# Reshaping a nanobody against a VapC toxin

Our target was the type II toxin-antitoxin system VapC family toxin from Cutibacterium granulosum.

Target sequence: MIVDTSAIVAVLRDEDDSAELEAKLRSATCLKISAATVLELAFVMRASGPGTVDAVVQQLGLRVLDVNDEHVKWARIGMEKYGRGSGSRAKLNLGDCFSYGAAMAVGEPLLFKGHDFVHTDVPQA

Starting nanobody: EVQLVESGGRLVRTGGSLRLSCAASGSTSSTYLMGWFRQAPGKEREVVALIFLRLGTTWHADFVKGRFTISRDNAKNTVYLQMNSLKPEDTAVYYCAALPSKDFLAYWGQGTQVTVSS

Predicted structure:
């Protein structure tokens, strides 16, 4: 299972529907996150104190995936099909494209919250 | 808004034990993460232990694992750090932190000095 920033933020901030996301995080046998997604999380949490993001990644048991050529190939496909200016309702930003790319390259469903990925062909976790 | 007051820091001998307390006041119902950070002279502030309030779990940095334990008393709205087997390298100012649900902006206490003598 690939985890997007939106799912982590929803659980940490106790957002609506976070209980369902938390249950999926607890039940998964292997949680994975793109290294690019970890950087996006670090920007979101930049005011949370040093080392907090690393602690979150470790506590959730997230396996950090390197961003390789195959991940980038799929991220570019996601950008072309679903990115800003594509005409898609998804309107994926740069961070979303890395989560999309990781999920498609690895062949695993994506765990997310919000509207961005609902209008894409990514399998939902 | 959350206000944090640390207490319990003092001078202890190597191998000794100490319990730090952090009393939280204000709107704590929206806080999703609380914890302890420390800063030794000439060093950067570093995370020691966290409580993930939503997940109901705790995390401890490797350099304190097995020696320090973070806990919370919800009735007293207080977070604790139990520090056992203290070493001179644990000498630092210890800060309590809270992250409310909005903007991931940490609120910090004023800090409490822990000094471990050989």
């Amino acid at each position: 299972m690939i985890v997007d920033t939106s799912a982590i933020v929803a659980v940490l901030r106790d957002e609506d529907d976070s209980a369902e996301l938390e249950a999926k995080l607890r039940s998964a046998t292997c949680l994975k996150i793109s290294a690019a997604t970890v950087l996006e999380l670090a920007f979101v949490m930049r005011a949370s104190g040093p080392g907090t993001v690393d602690a979150v990644v470790q506590q959730l048991g997230l396996r950090v995936l390197d961003v390789n050529d195959e991940h980038v190939k799929w991220a570019r496909i996601g950008m072309e099909k679903y990115g800003r200016g594509s005409g898609s309702r998804a309107k994926l930003n740069l961070g979303d494209c890395f989560s999309y790319g990781a999920a498609m390259a690895v062949g695993e469903p994506l765990l997310f919250k919000g509207h961005d990925f609902v209008h894409t062909d990514v399998p939902q976790a | 808004e959350v206000q944090l007051v640390e207490s319990g820091g003092r001078l202890v001998r190597t191998g000794g034990s100490l319990r730090l307390s952090c009393a939280a006041s204000g709107s704590t119902s929206s806080t999703y993460l609380m914890g302890w950070f420390r800063q030794a002279p000439g060093k950067e502030r570093e995370v020691v232990a966290l409580i993930f309030l939503r997940l109901g779990t705790t995390w401890h940095a490797d350099f304190v694992k097995g020696r320090f334990t973070i806990s919370r008393d919800n009735a007293k709205n207080t977070v604790y750090l139990q520090m056992n087997s203290l070493k001179p390298e644990d000498t630092a100012v210890y800060y309590c932190a809270a992250l409310p649900s909005k903007d991931f902006l940490a609120y910090w206490g004023q800090g409490t000095q822990v000094t471990v003598s050989s």

Every structure and every effect on binding here came from computational prediction, so take them as plausible guesses rather than measurements.

## 1. F52->H/R54->F

With F52->H/R54->F in CDR2, the binder's predicted hold on the target loosened sharply. In the starting design, F52 had rested on the target's L12, V56 and Q59, while R54 formed salt bridges with its D14 and E22. The candidate could not be placed reliably, so we could only suspect that losing this chemistry hurt.

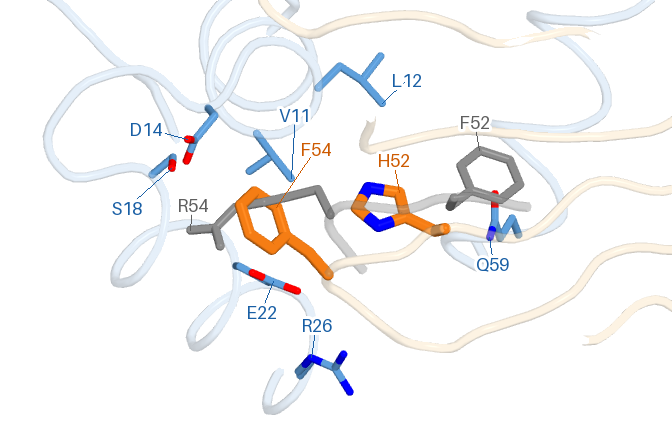
R54->F/F52->H near target L12, D14, E22 and Q59, with old side chains gray, new ones orange and target residues blue. Dashes in these pictures mark polar contacts in a single prediction; the description keeps to bonds found in a majority of the models.

## 2. L33->Q/R54->Y/D103->Y

After L33->Q/R54->Y/D103->Y, one substitution in each CDR, the binder was expected to bind far more loosely. Its L33 and D103 had only grazed the target, and tyrosine could not reproduce the salt bridges of its R54. No dependable complex emerged to show which change mattered.

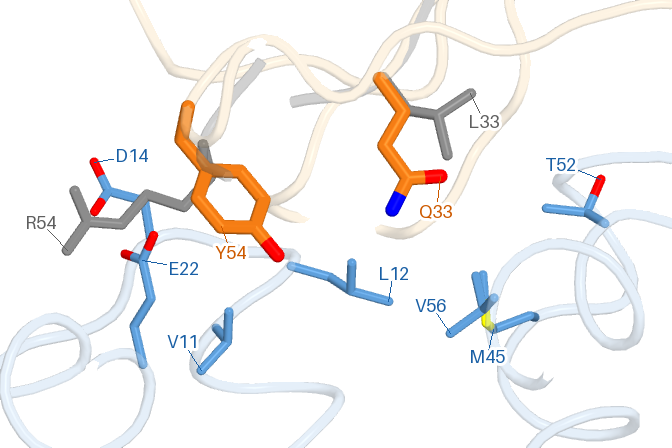
R54->Y/L33->Q near target D14, E22, M45 and T52.

## 3. S101->K/L105->R

Against the current lead, still our starting design, S101->K/L105->R was predicted to be stronger. In CDR3, K101 kept the backbone hydrogen bond to target R13 and added a salt bridge to the acidic D14 next door. Binder R105 settled against target A47, which leucine had only brushed. Either might have helped, and both were carried forward.

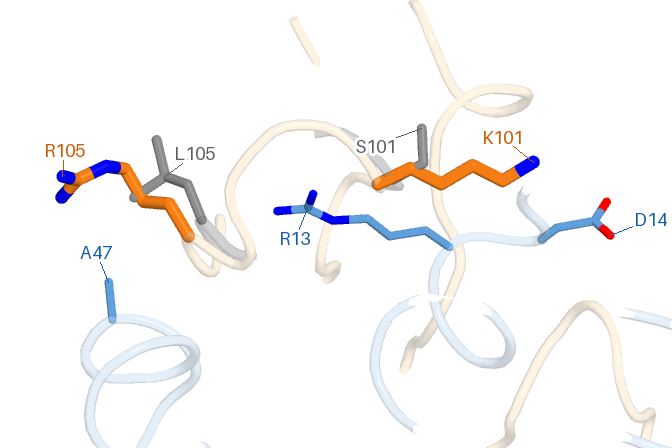
S101->K/L105->R beside target R13, D14 and A47.

## 4. F52->D/K101->Q

Versus the current lead, the F52->D/K101->Q candidate was computed to be much the weaker binder, with no trustworthy placement. Aspartate brought a charge where a ring had covered the target's nonpolar L12 and V56, and glutamine removed the charge paired with its D14. Both were plausible costs.

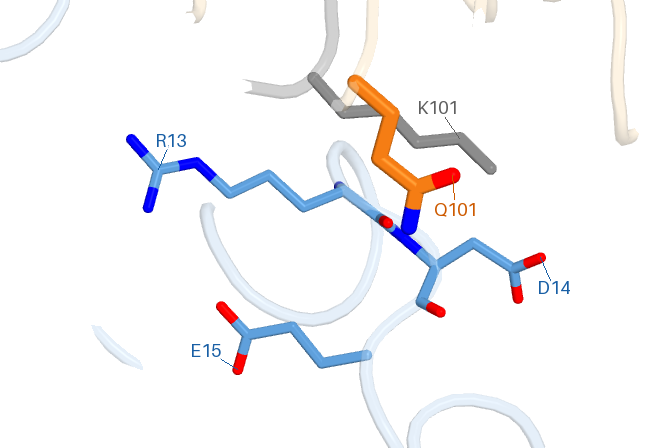
K101->Q, laid onto the earlier design's pose, near target R13, D14 and E15.

## 5. L55->R/R105->V/A106->I

With L55->R/R105->V/A106->I, the modelled hold was essentially unchanged, and the lead stayed. In CDR3, V105 still met target A47, and I106 extended its packing to target G49. In CDR2, however, L55 had leaned on target E22, whereas arginine sat near the positive target R26. Perhaps gain and repulsion cancelled.

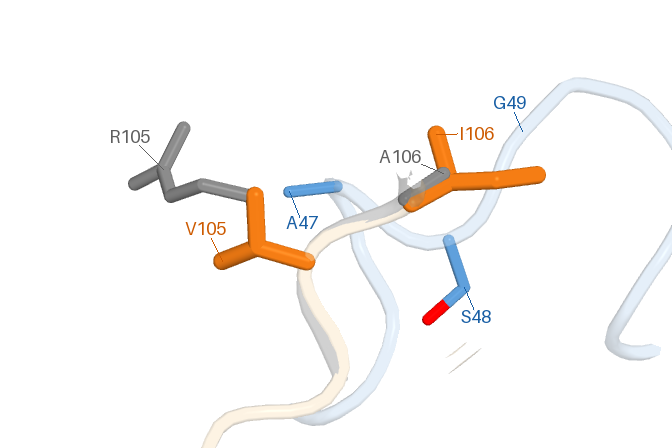
A106->I/R105->V along target A47, S48 and G49.

## 6. Y32->M/R54->S

After Y32->M/R54->S, the binder was expected to bind more tightly, and it became the current lead. Notice that position 54 gave up its salt bridges. The small serine instead hydrogen-bonded to the backbone of target V11 and L12, while M32 in CDR1 reached target R13 as well as L12. Close fit may have outweighed charge pairing, though neither substitution was tested alone.

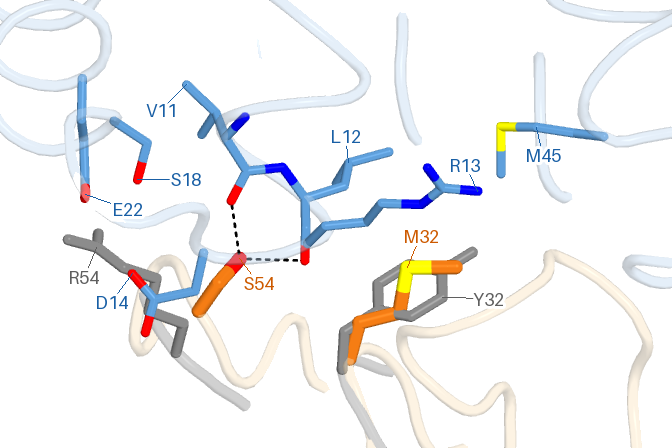
R54->S/Y32->M near target V11, L12, R13, D14 and E22.

## 7. F104->Y/R105->G

Set against the current lead, F104->Y/R105->G came out weaker in the prediction. Tyrosine kept the ring's contacts with target V9, R13, V44 and M45 and hydrogen-bonded to R13, but the backbone bond with target S48 disappeared. Glycine nearly let go of target A47, and may have made CDR3 too flexible.

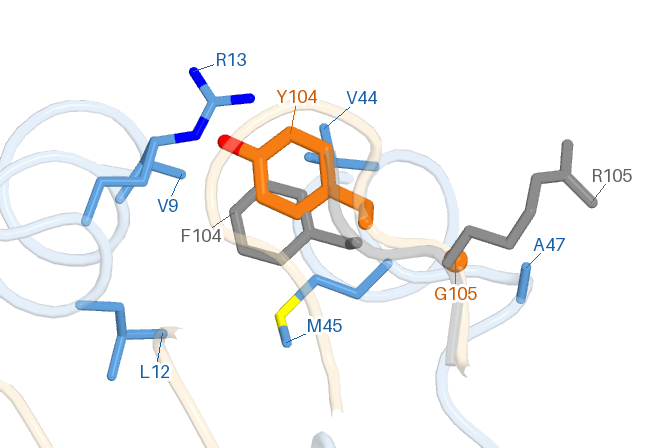
F104->Y/R105->G near target V9, R13, V44, M45 and A47.

## 8. M32->V/F52->W/R105->K

Versus the current lead, M32->V/F52->W/R105->K gave a weaker predicted binder. Its V32 and K105 retained their predecessors' partners, but tryptophan lost target Q59. Hydrogen bonds from binder S54 and F104 to the target backbone at L12 and S48 also went, so the larger ring possibly shifted the fit.

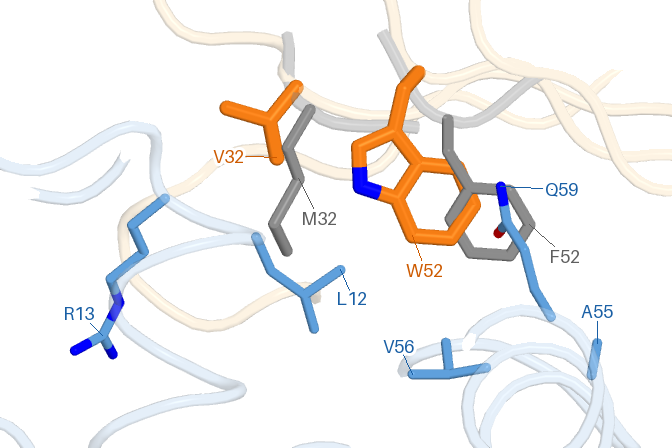
F52->W/M32->V near target L12, R13, V56 and Q59.

## 9. L33->I/T58->P

With L33->I/T58->P, the computed grip stayed about the same, and neither substitution was kept. In CDR2, P58 made a backbone hydrogen bond to target Q59, which threonine had scarcely reached. Meanwhile binder position 33 lost its faint contacts and S54 lost its bond to target L12, apparently an even trade.

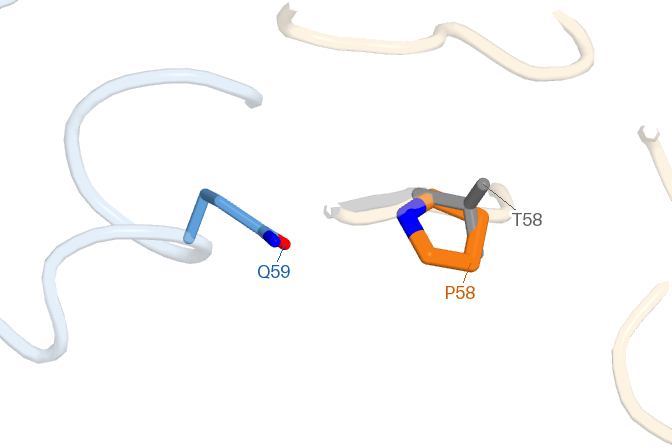
T58->P beside target Q59.

## 10. F52->A/F104->Y

After F52->A/F104->Y, binding was predicted to be far looser, and no convincing complex formed. Alanine removed the ring that had covered target L12, V56 and Q59. Since candidate 7 had found a pose with the same tyrosine, suspicion fell on alanine, without proof.

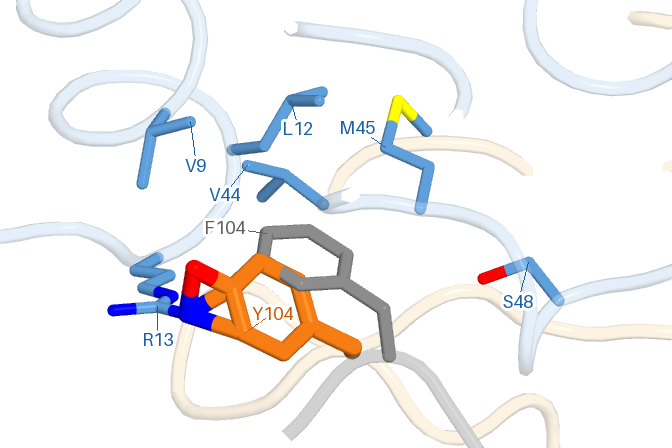
F104->Y near target V9, R13, V44, M45 and S48.

## 11. L33->R/S54->K/L99->N

Compared with the current lead, L33->R/S54->K/L99->N was modelled as far weaker. Lysine exchanged serine's bonds to the target backbone for a salt bridge with target D14 and a hydrogen bond to S18. Binder R33 bonded to the backbone of target S48, but N99 largely lost leucine's packing there. New polar contacts seemingly could not repay the lost fit.

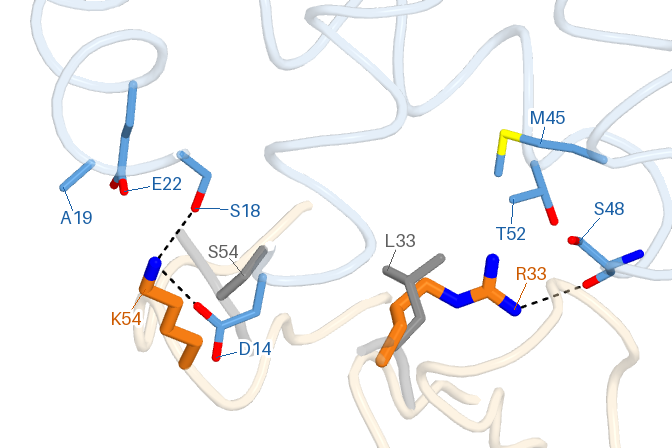
S54->K/L33->R near target D14, S18 and S48.

## 12. S54->R/R105->G

Versus the current lead, the S54->R/R105->G candidate was predicted to be a much weaker binder. Arginine recovered its salt bridges to target D14 and E22, but at the price of serine's bonds to the target backbone. Glycine again gave up most contact with target A47, so either substitution could have been responsible.

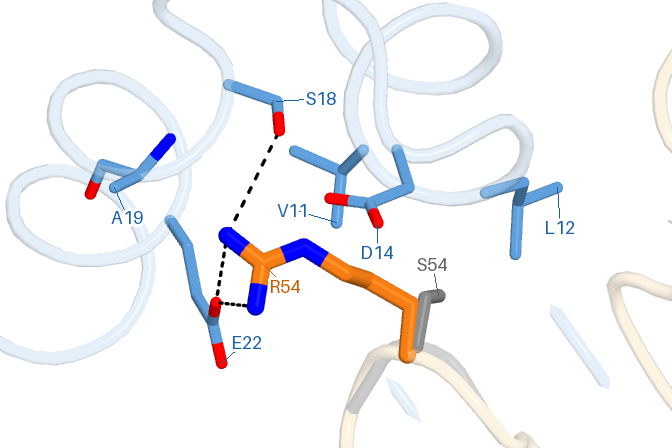
S54->R near target V11, D14, S18 and E22.

## 13. L99->I/P100->S/F104->L

With L99->I/P100->S/F104->L in CDR3, the predicted hold tightened, giving us a new lead. Binder I99 still lay against target S48, and position 100 had no lasting contact before or after. Binder L104 kept target R13, V44 and a hydrogen bond to S48, but lost V9 and M45. The contacts did not explain this gain.

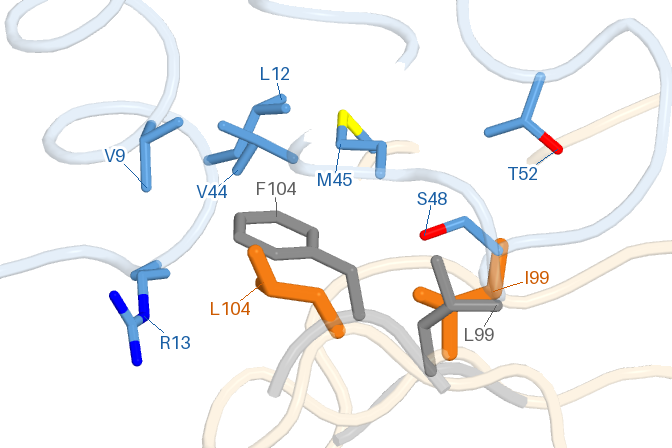
F104->L/L99->I near target V9, R13, V44, M45 and S48.

## 14. L53->I/T58->L

After L53->I/T58->L in CDR2, the binder was expected to bind much as before, so the lead stood. Neither residue at position 53 engaged the target steadily. Binder L58 gained a backbone hydrogen bond to target Q59, with no evident benefit.

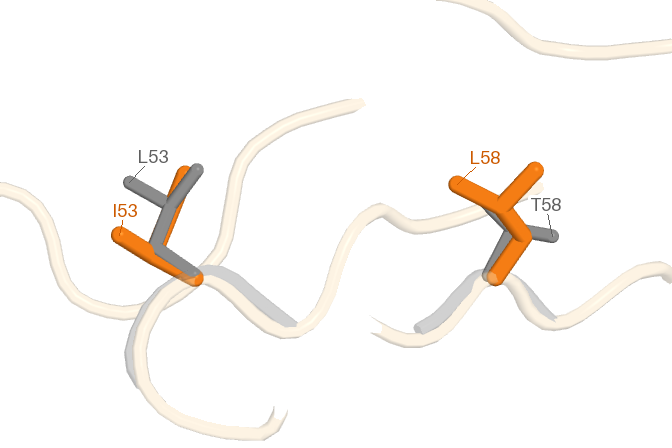
T58->L/L53->I, with no target residue close enough to draw.

## 15. M32->F/S54->R/T58->L

Against the current lead, M32->F/S54->R/T58->L was computed to be weaker. Phenylalanine lost methionine's contact with target R13, arginine replaced the bond to target V11 with salt bridges, and leucine only skimmed target Q59. Binder F52 and W59 also shed packing, suggesting that the added bulk disturbed its neighbours.

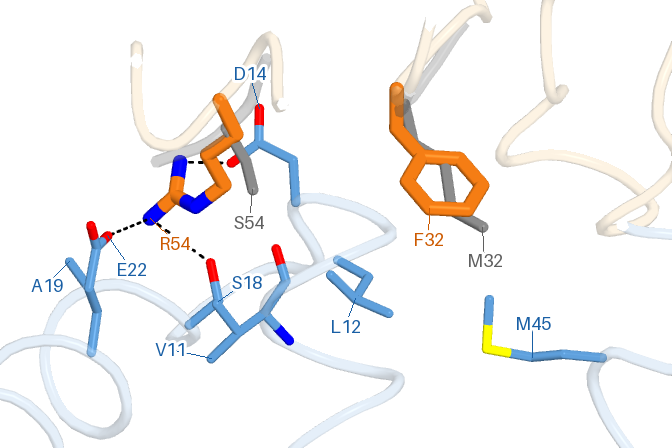
S54->R/M32->F near target V11, L12, D14 and E22.

## 16. R105->N/A106->M

Versus the current lead, R105->N/A106->M yielded the weaker binder in the model. The shorter asparagine hardly reached target A47, while methionine merely preserved alanine's contacts. Binder L104 lost its bond to target S48, and framework W108 left target G49, as though the grip along that loop had slackened.

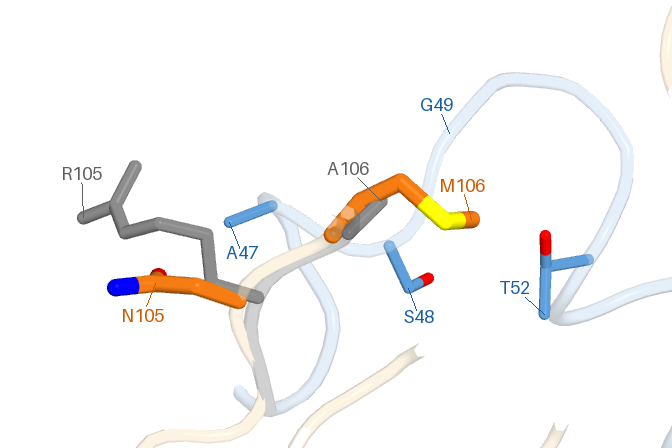
A106->M/R105->N along target A47, S48 and G49.

## 17. M32->F/W59->L

With M32->F/W59->L, the expected hold loosened. In CDR2, tryptophan had spanned the target's helical A55, Q58 and Q59 and hydrogen-bonded to Q58. Leucine, smaller and without a side-chain donor, lost that bond and the Q59 contact. As in candidate 15, binder F32 missed target R13 and F52 came off target L12, so both substitutions were suspects.

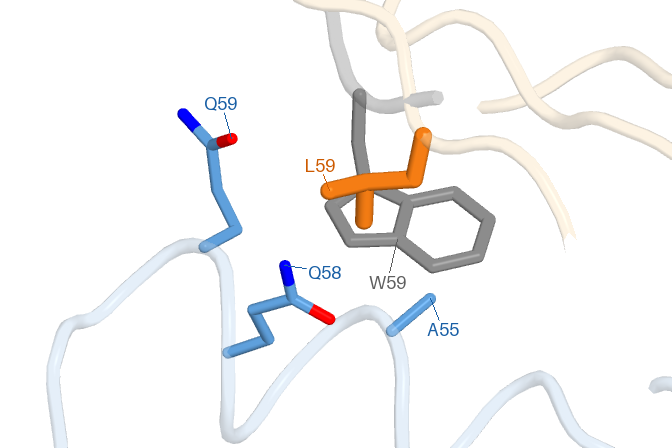
W59->L beside target A55, Q58 and Q59.

## 18. T58->V/L104->V

After T58->V/L104->V, the binder was predicted to bind about as before, and the lead remained. Binder V58 gained a backbone hydrogen bond to target Q59. Binder V104 touched target M45 in place of R13, V44 and S48, hinting that this position tolerated different nonpolar shapes.

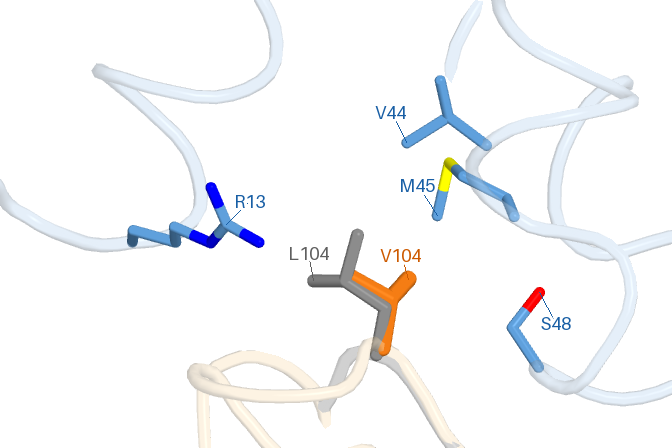
L104->V near target R13, V44, M45 and S48.

## What the predictions favored

The best design was candidate 13, predicted to bind far better than the start. It carried Y32->M/R54->S/L99->I/P100->S/S101->K/F104->L/L105->R.

Final nanobody: EVQLVESGGRLVRTGGSLRLSCAASGSTSSTMLMGWFRQAPGKEREVVALIFLSLGTTWHADFVKGRFTISRDNAKNTVYLQMNSLKPEDTAVYYCAAISKKDLRAYWGQGTQVTVSS

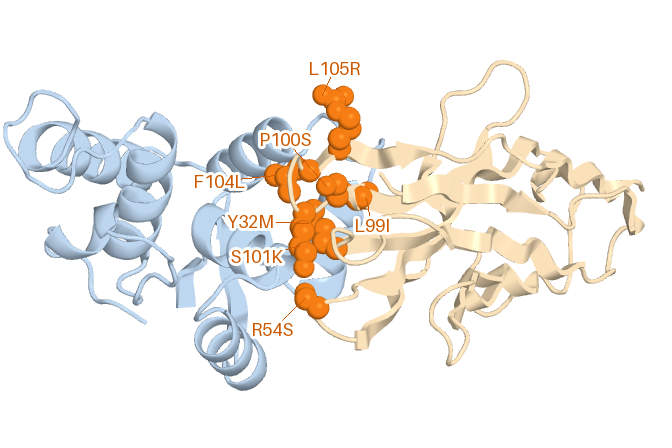
The final complex, with the target pale blue, the binder pale orange and side chains changed from the start as orange spheres.

So what did this target want? Around its V11 to D14, the predictions favored a binder with flexible methionine at 32, small, hydrogen-bonding serine at 54 and lysine at 101, although that lysine's salt bridge did not persist in the final complex. Along the target helix bearing A55 to Q59, they favored the binder's aromatic F52 and W59, with T57 adding a hydrogen bond. Binder L55 met the target's E22 and R26.

From target V44 to G51, they favored nonpolar binder residues at 99 and 104, a side chain at 105 able to lie against target A47, and backbone pairing through A106. The binder's framework F37, V47 and W108 completed that surface.

They disfavored candidates that replaced binder F52 or W59, or placed a large residue at 54, phenylalanine at 32, tyrosine at 104, or glycine or asparagine at 105. Because substitutions always came in groups, these preferences remained inferences, but added salt bridges and hydrogen bonds repeatedly failed to improve predicted binding when close contacts were lost elsewhere.